# Mutating an antibody Fv against the DinI-like protein Z3305/ECs2939

The target is the DinI-like protein Z3305/ECs2939 from prophage CP-933V of *Escherichia coli* O157:H7. The site spans its C-terminal helix, a helical stretch near the N-terminus, and neighbouring strands and loops. All structures and outcomes here are computed rather than measured.

Target: MRVEICIAKEKITKMPNGAVDALKEELTRRISKRYDDVEVIVKATSNDGLSVTRTADKDSAKTFVQETLKDTWESADEWFVR

Starting Fv: VH: EVQLVQSGAEVKKPGSSVKVSCKASGYTLTLGDASWVRQAPGQGLEWMGEIIELISMKYYAQKFQGRVTITADESTSTAYMELSSLRSEDTAVYYCARIDLFSPPRTYYWGQGTLVTVSS VL: NFMLTQPHSVSESPGKTVTISCTRSSGSISDYSNQWYQQRPGSAPTTVIYRYSRRASGVPDRFSGSIDSSSNSASLTISGLKTEDEADYYCQSNGKELHQKVFGGGTKLTVL

The predicted pose of the binder on its target:
Amino acid sequence: MRVEICIAKEKITKMPNGAVDALKEELTRRISKRYDDVEVIVKATSNDGLSVTRTADKDSAKTFVQETLKDTWESADEWFVR
Amino acid sequence: EVQLVQSGAEVKKPGSSVKVSCKASGYTLTLGDASWVRQAPGQGLEWMGEIIELISMKYYAQKFQGRVTITADESTSTAYMELSSLRSEDTAVYYCARIDLFSPPRTYYWGQGTLVTVSS
Amino acid sequence: NFMLTQPHSVSESPGKTVTISCTRSSGSISDYSNQWYQQRPGSAPTTVIYRYSRRASGVPDRFSGSIDSSSNSASLTISGLKTEDEADYYCQSNGKELHQKVFGGGTKLTVL
């Protein structure tokens, strides 16, 4: 499974140093509980976006990834220490 | 100091729309949820919806599905809530709430509230 | 959907301890995030407790949150009550669909 998270460049500059890498690691850890061979990629782009590829079950996988991203983001104090 | 400042009180006619703004002042917040909650006179709190600003994921309460739109403008640190097809029962104080996700312990900010009165 | 049931009012004397309950009608309380909010008369709400038992920034440690799976309830406990704690208190939790959030009806705390 490949997960691409596109974050607008102006939002990336507001994130603390190391937070992007920590987000990738935590998302990989949580998604890997349900899916095999998980690769999470975070890109700085002009527009926000989320894509899930390299899976037979794209709609269910995308829903799970969106919910996992929401839970992971809202629990940032559990996986990122400034 | 960070404050959330909401747009001023509004008087609306039934069938019209209202758009309430919520601006973070003082300095730039780290990206977090922008949530909208309302309170009718003498009543409790009611969740309307939220936006996860990281990738603009939006969630709405079923009650407001199709009538509410929540947006954010990163360049102005402002969130918006628009409610259409207004009815008298939409008369309420509308609050925004935001989170600084990377502050230990977690810091929550609430706007001062915006009174919307719907009357003919 | 589900409901969160709170007592309409509670009262206690300064210096004492009060517990405000919040009972969930369906789904296990331990499976869904639970928050507590305080609203003083004429003011905006403030966040007191998030994710069951965590205090928000600036909240005194005399405020605590807990859950009880056997009664399917959350509790807000305030020790060392002060007159400034007189407020409405709301619990909030998520539905089975993670994007739905529900408030309890609120509890008026009187400090006599």

Numbering is sequential along each chain. Binder residues carry HC (heavy chain) or LC (light chain), and unprefixed residues are the target's. Each trial starts from the parent sequence, the best design so far.

## Trial 1: HC L54I/M57T, LC Q100E

Relative to the parent sequence, these mutations give an equivalent predicted binder. HC Ile54 keeps Ile7 and Trp73 and adds Lys11 and Met15, while the shorter HC Thr57 loses packing against Gln66, Leu69 and Lys70, so the effects may cancel. LC position 100 makes no lasting contact.

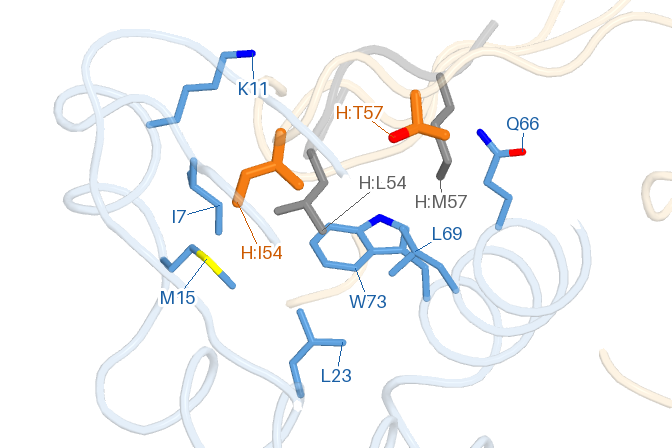
HC L54I/M57T, with old side chains gray, new ones orange, and target residues including Ile7, Leu69 and Trp73 blue. Each close-up shows one of several predicted models, with close polar atoms joined by dashes; the description keeps to bonds found in a majority of the models.

## Trial 2: HC F102L

HC F102L is predicted to be a slightly stronger binder and is carried forward. Leucine keeps Pro16 and Trp73, trading Ala19, Ala76 and Phe80 for Met15. This hydrophobic patch apparently needs no aromatic ring.

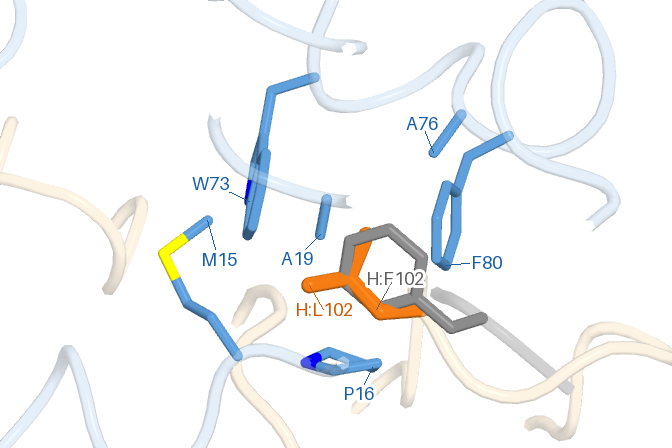
HC F102L beside Met15, Pro16 and Trp73.

## Trial 3: HC L29K/T30V/L101R

With these mutations, the modelled binder holds more firmly and becomes the parent sequence. HC Arg101 preserves packing against Trp73 and Glu74 and adds a hydrogen bond to the Glu74 backbone, while the other two only graze Lys14. Arginine plausibly suits this acidic helix, though its contribution isn't isolated.

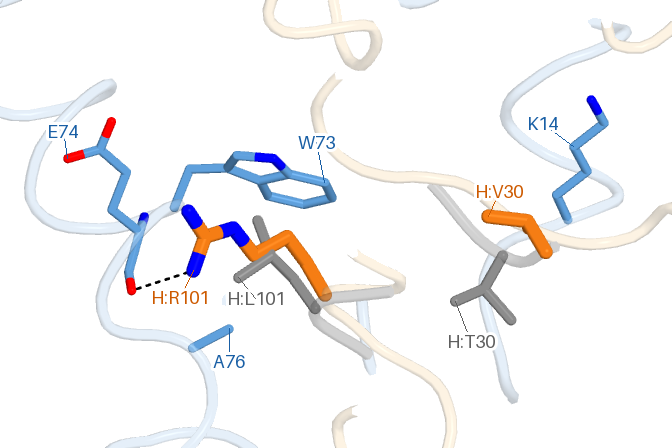
HC L101R/T30V with Lys14, Trp73 and Glu74.

## Trial 4: HC L102V

HC L102V brings no real change in predicted affinity. Valine still reaches Met15, Pro16 and Trp73, so a smaller hydrophobe seems sufficient. Leucine stays.

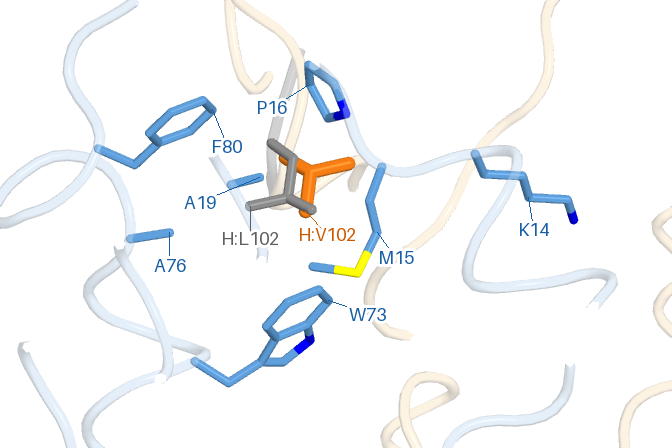
HC L102V near Met15, Pro16 and Trp73.

## Trial 5: HC I52L/E53N/L54I

This trio leaves the Fv a slightly weaker predicted binder. HC Leu52 and HC Asn53 reproduce the old contacts, but HC Ile54 loses Met15, and HC Leu31 comes off Lys11, Met15 and Trp73. That thinner packing may be the cost.

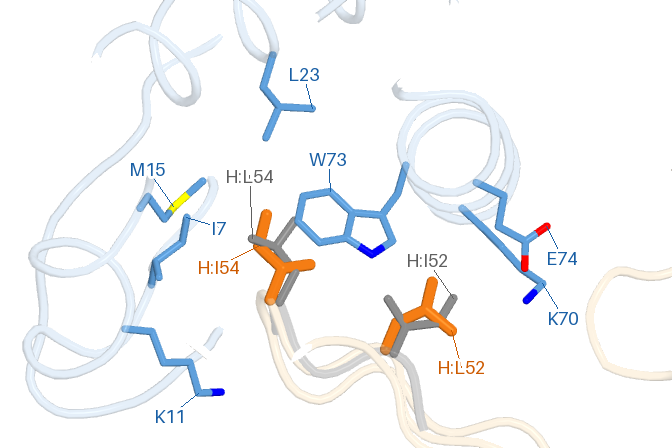
HC I52L/L54I with Ile7, Lys70 and Trp73.

## Trial 6: HC I52L/L54I/P104R

Compared with the parent sequence, this set makes a poorer predicted binder. HC Pro104 rested against Arg82, whereas arginine only brushes Asp77, Phe80 and Val81. HC Ile54 loses Met15, and HC Ile55 loses Ile7 and Asp48. No single mutation can be blamed.

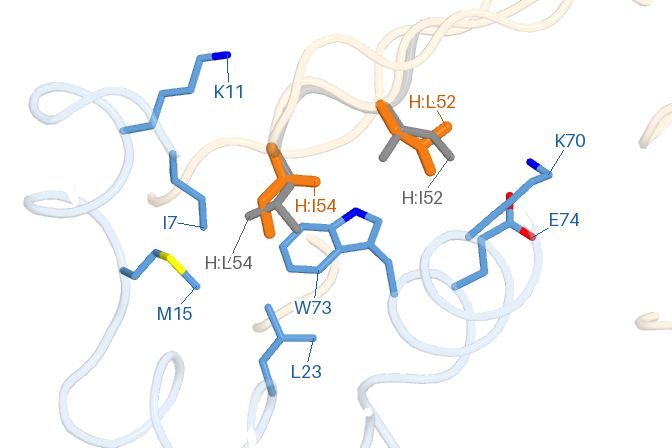
HC I52L/L54I near Ile7, Met15 and Trp73.

## Trial 7: LC H99R

LC H99R is a weaker binder in the prediction. Arginine retains packing against Glu67 and Lys70 and adds salt bridges to Glu67 and Asp71. Those local gains don't explain the result, although some heavy-chain contacts are lost elsewhere.

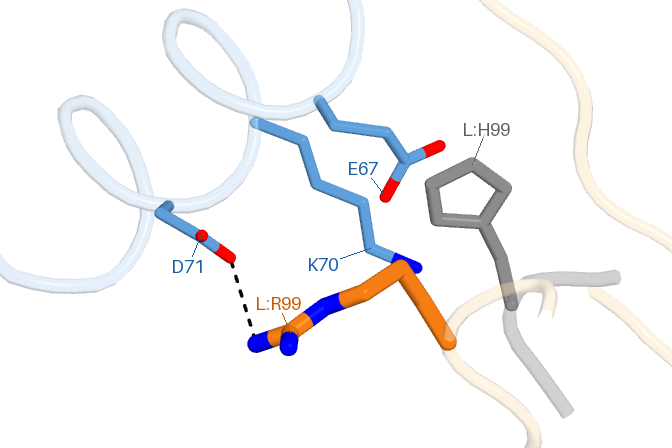
LC H99R with Glu67, Lys70 and Asp71.

## Trial 8: HC E53Y/I55N/S56Y

With these mutations, the binder is expected to hold far less firmly. Previously, HC Ile55 lay against Ile7, Asp48 and Leu69, and HC Ser56 hydrogen-bonded to Lys11 and Asp48. Losing a hydrophobe and adding two bulky rings could disrupt that fit, but the variant cannot be placed reliably.

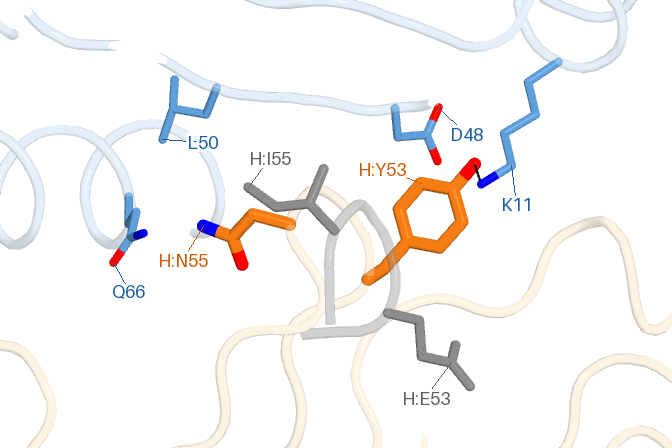
HC E53Y/I55N near Lys11 and Asp48, with the old binder laid onto the new pose.

## Trial 9: HC K29P/I55L/M57Q, LC G95D

Predicted affinity for this variant is about level. HC Leu55 stays hydrophobic and exchanges Leu69 for Ile5, while HC Gln57 gives up packing against Gln66 and Leu69. Neither HC Pro29 nor LC Asp95 engages the target consistently.

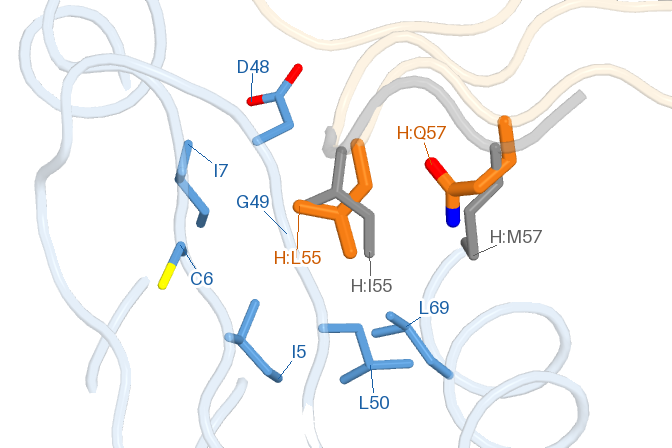
HC I55L/M57Q with Ile5, Asp48 and Leu69.

## Trial 10: HC E53N/L54I/P104R, LC N94E

These mutations leave a slightly stronger predicted binder, and all are kept. LC Glu94 forms a salt bridge with Lys70, despite lying near Glu74. HC Asn53 adds a hydrogen bond to Lys11, and HC Arg104 bonds to the backbones of Asp77 and Phe80. Together these may outweigh HC Ile54 losing Met15.

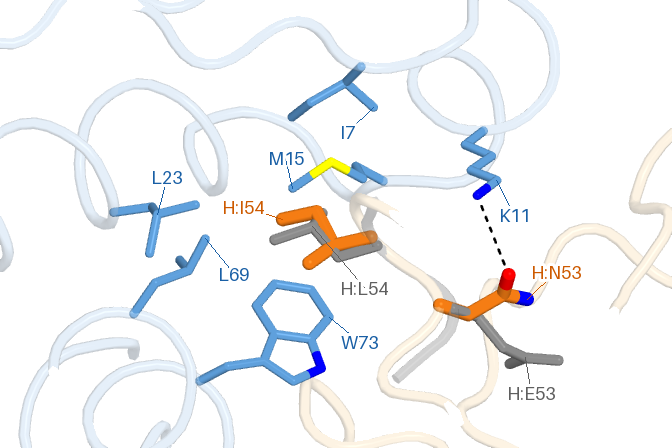
HC E53N/L54I beside Ile7, Lys11 and Trp73.

## Trial 11: HC I52L/I55L/S103A

Against the parent sequence, this set gives a slightly better predicted binder and is carried forward. HC Leu52 now touches Lys70 as well as Trp73, HC Leu55 adds Ile5 and Gly49, and HC Ala103 makes no stable contact. Leucine's shape may fit better here, though both leucines appeared earlier in unimproved variants, so context seems to matter.

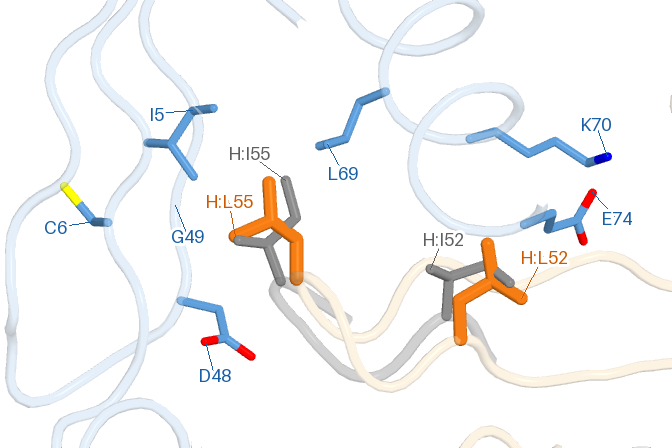
HC I52L/I55L with Ile5, Gly49 and Lys70.

## Trial 12: HC L102F/R106Q, LC H99N

This variant is computed to be an equally effective binder. HC Phe102 swaps Met15 for Ala19 and Ala76, and HC Gln106 hydrogen-bonds to Asp77 and the Glu74 backbone. LC Asn99 loses Lys70, possibly offsetting those gains.

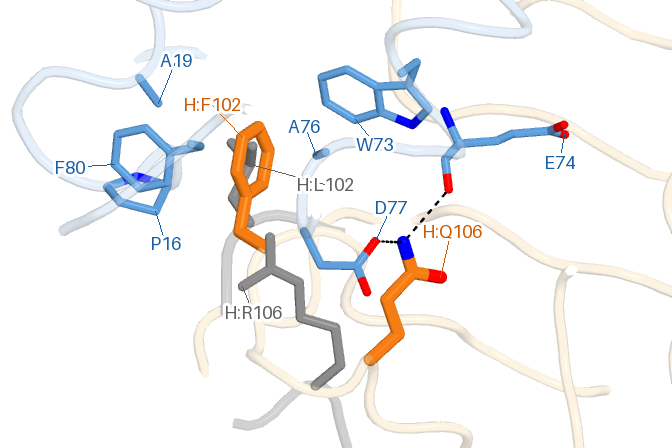
HC L102F/R106Q near Trp73, Asp77 and Phe80.

## Trial 13: HC R106Q

With HC R106Q alone, the modelled binder holds about as firmly. Glutamine stays against Asp77 and bonds to the Glu74 backbone, suggesting that this positive charge is dispensable.

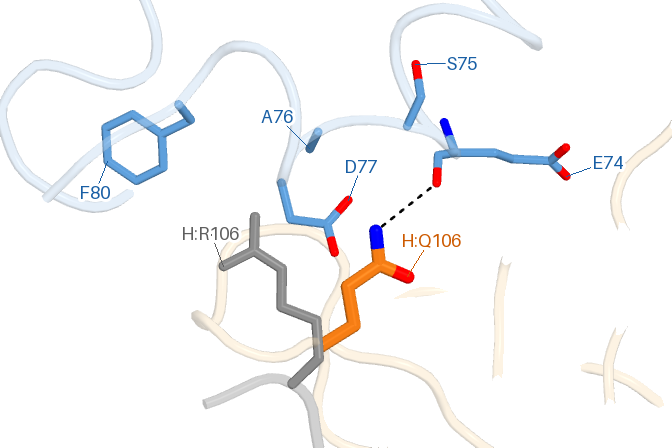
HC R106Q beside Glu74 and Asp77.

## Trial 14: HC K29D/L52N/N53T/L55N

This combination brings a large loss of predicted affinity. The pose shifts, HC Asn52 leaves Lys70 and Trp73, and HC Asn55 moves from Ile5, Asp48 and Gly49 toward Gln66. New hydrogen bonds from HC Asp29, HC Thr53 and HC Asn55 apparently cannot replace the leucines' packing.

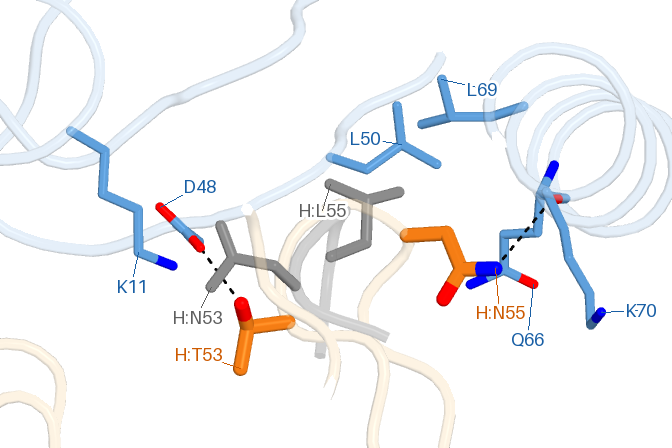
HC N53T/L55N near Lys11, Asp48 and Gln66, with the old binder laid onto the new pose.

## Trial 15: HC L52N/M57Q/A103S, LC H99N

These mutations leave a far weaker predicted binder. HC Asn52 only skims Lys70 and Trp73, HC Gln57 scarcely reaches Gln66, and LC Asn99 loses Lys70. The unchanged HC Leu55 also sheds contacts. HC L52N is a suspect, being shared with the previous trial, but isn't tested alone.

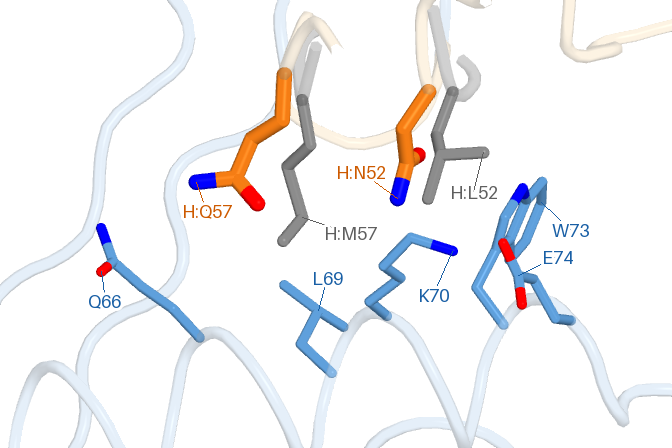
HC L52N/M57Q with Gln66, Lys70 and Trp73.

## Trial 16: HC L31E/R101K, LC Y50R/R51L

Relative to the parent sequence, these make an equivalent predicted binder. LC Leu51 forfeits salt bridges to Asp77 and Glu78, but LC Arg50 pairs with Asp77 and HC Lys101 with Glu74. HC Glu31 merely grazes Trp73. Positive charge seems movable along this helix.

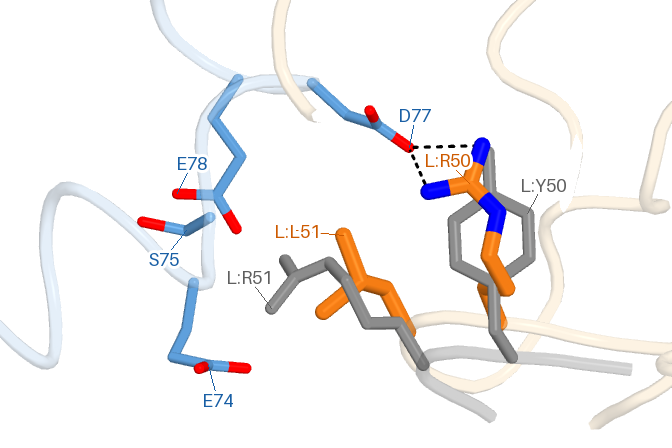
LC Y50R/R51L beside Asp77 and Glu78.

## Trial 17: LC R54K

LC R54K is predicted to bind equally well. Lysine keeps both the packing and the salt bridge with Asp77, so either cation appears to serve.

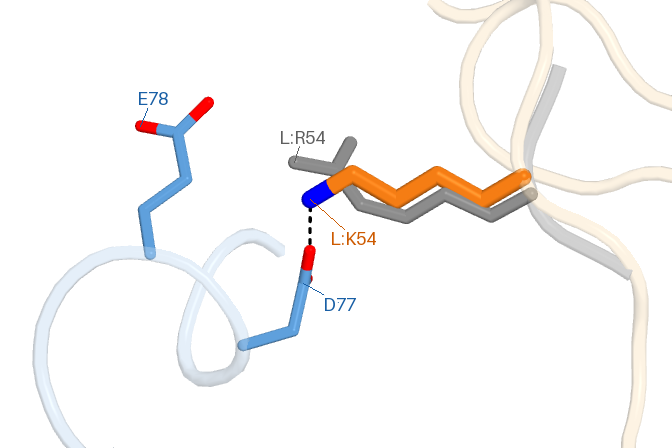
LC R54K near Asp77 and Glu78.

## Trial 18: LC R51Y

With LC R51Y, the binder is expected to hold slightly less firmly. Tyrosine touches and hydrogen-bonds to Glu78, which probably compensates only partly for arginine's salt bridges to Asp77 and Glu78.

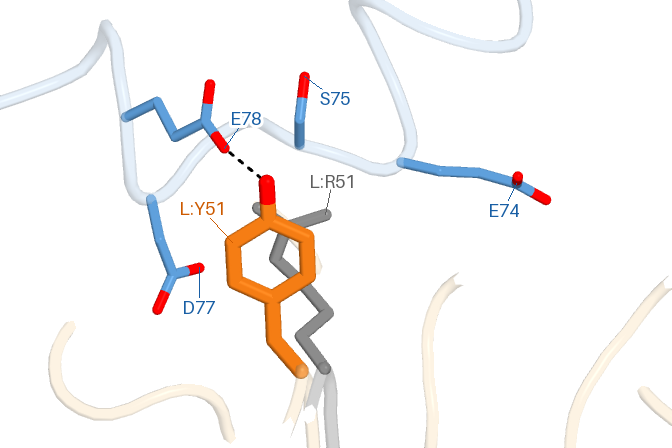
LC R51Y with Ser75, Asp77 and Glu78.

## The final design

The best design comes from trial 11 and is predicted to bind far better than the start, with a confidently modelled interface. It carries HC L29K/T30V/I52L/E53N/L54I/I55L/L101R/F102L/S103A/P104R and LC N94E.

Final Fv: VH: EVQLVQSGAEVKKPGSSVKVSCKASGYTKVLGDASWVRQAPGQGLEWMGEILNILSMKYYAQKFQGRVTITADESTSTAYMELSSLRSEDTAVYYCARIDRLARPRTYYWGQGTLVTVSS VL: NFMLTQPHSVSESPGKTVTISCTRSSGSISDYSNQWYQQRPGSAPTTVIYRYSRRASGVPDRFSGSIDSSSNSASLTISGLKTEDEADYYCQSEGKELHQKVFGGGTKLTVL

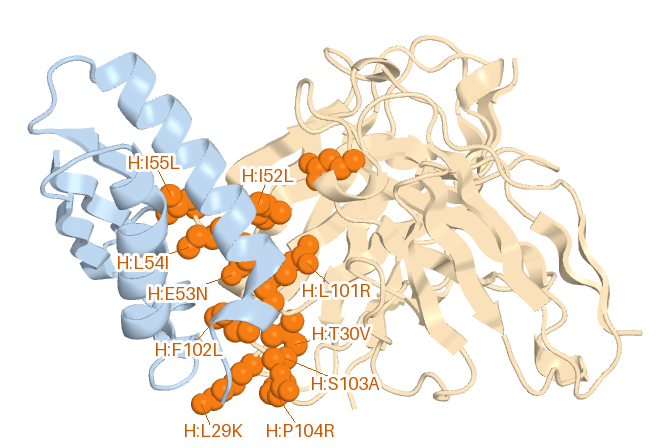
The final complex, with the target pale blue, the binder pale orange and mutated side chains as orange spheres.

## What this target wants

The predictions favor aliphatic side chains at HC positions 52, 54 and 55, covering Ile5, Ile7, Leu69 and Trp73, with HC Ser56 bonding to Lys11 and Asp48 alongside. HC position 102 suits a hydrophobe against Pro16 and Trp73, where leucine, valine and phenylalanine differ little.

Around that core, they favor cations facing Glu74, Asp77 and Glu78, from HC position 101 and LC positions 51 (or perhaps 50) and 54. An acid facing Lys70 may also help.

Avoid arginine at LC position 99, and removing LC Arg51's charge without replacing it nearby. Above all, avoid making the core polar: every large predicted loss includes asparagine at HC position 52 or 55, though always alongside other mutations.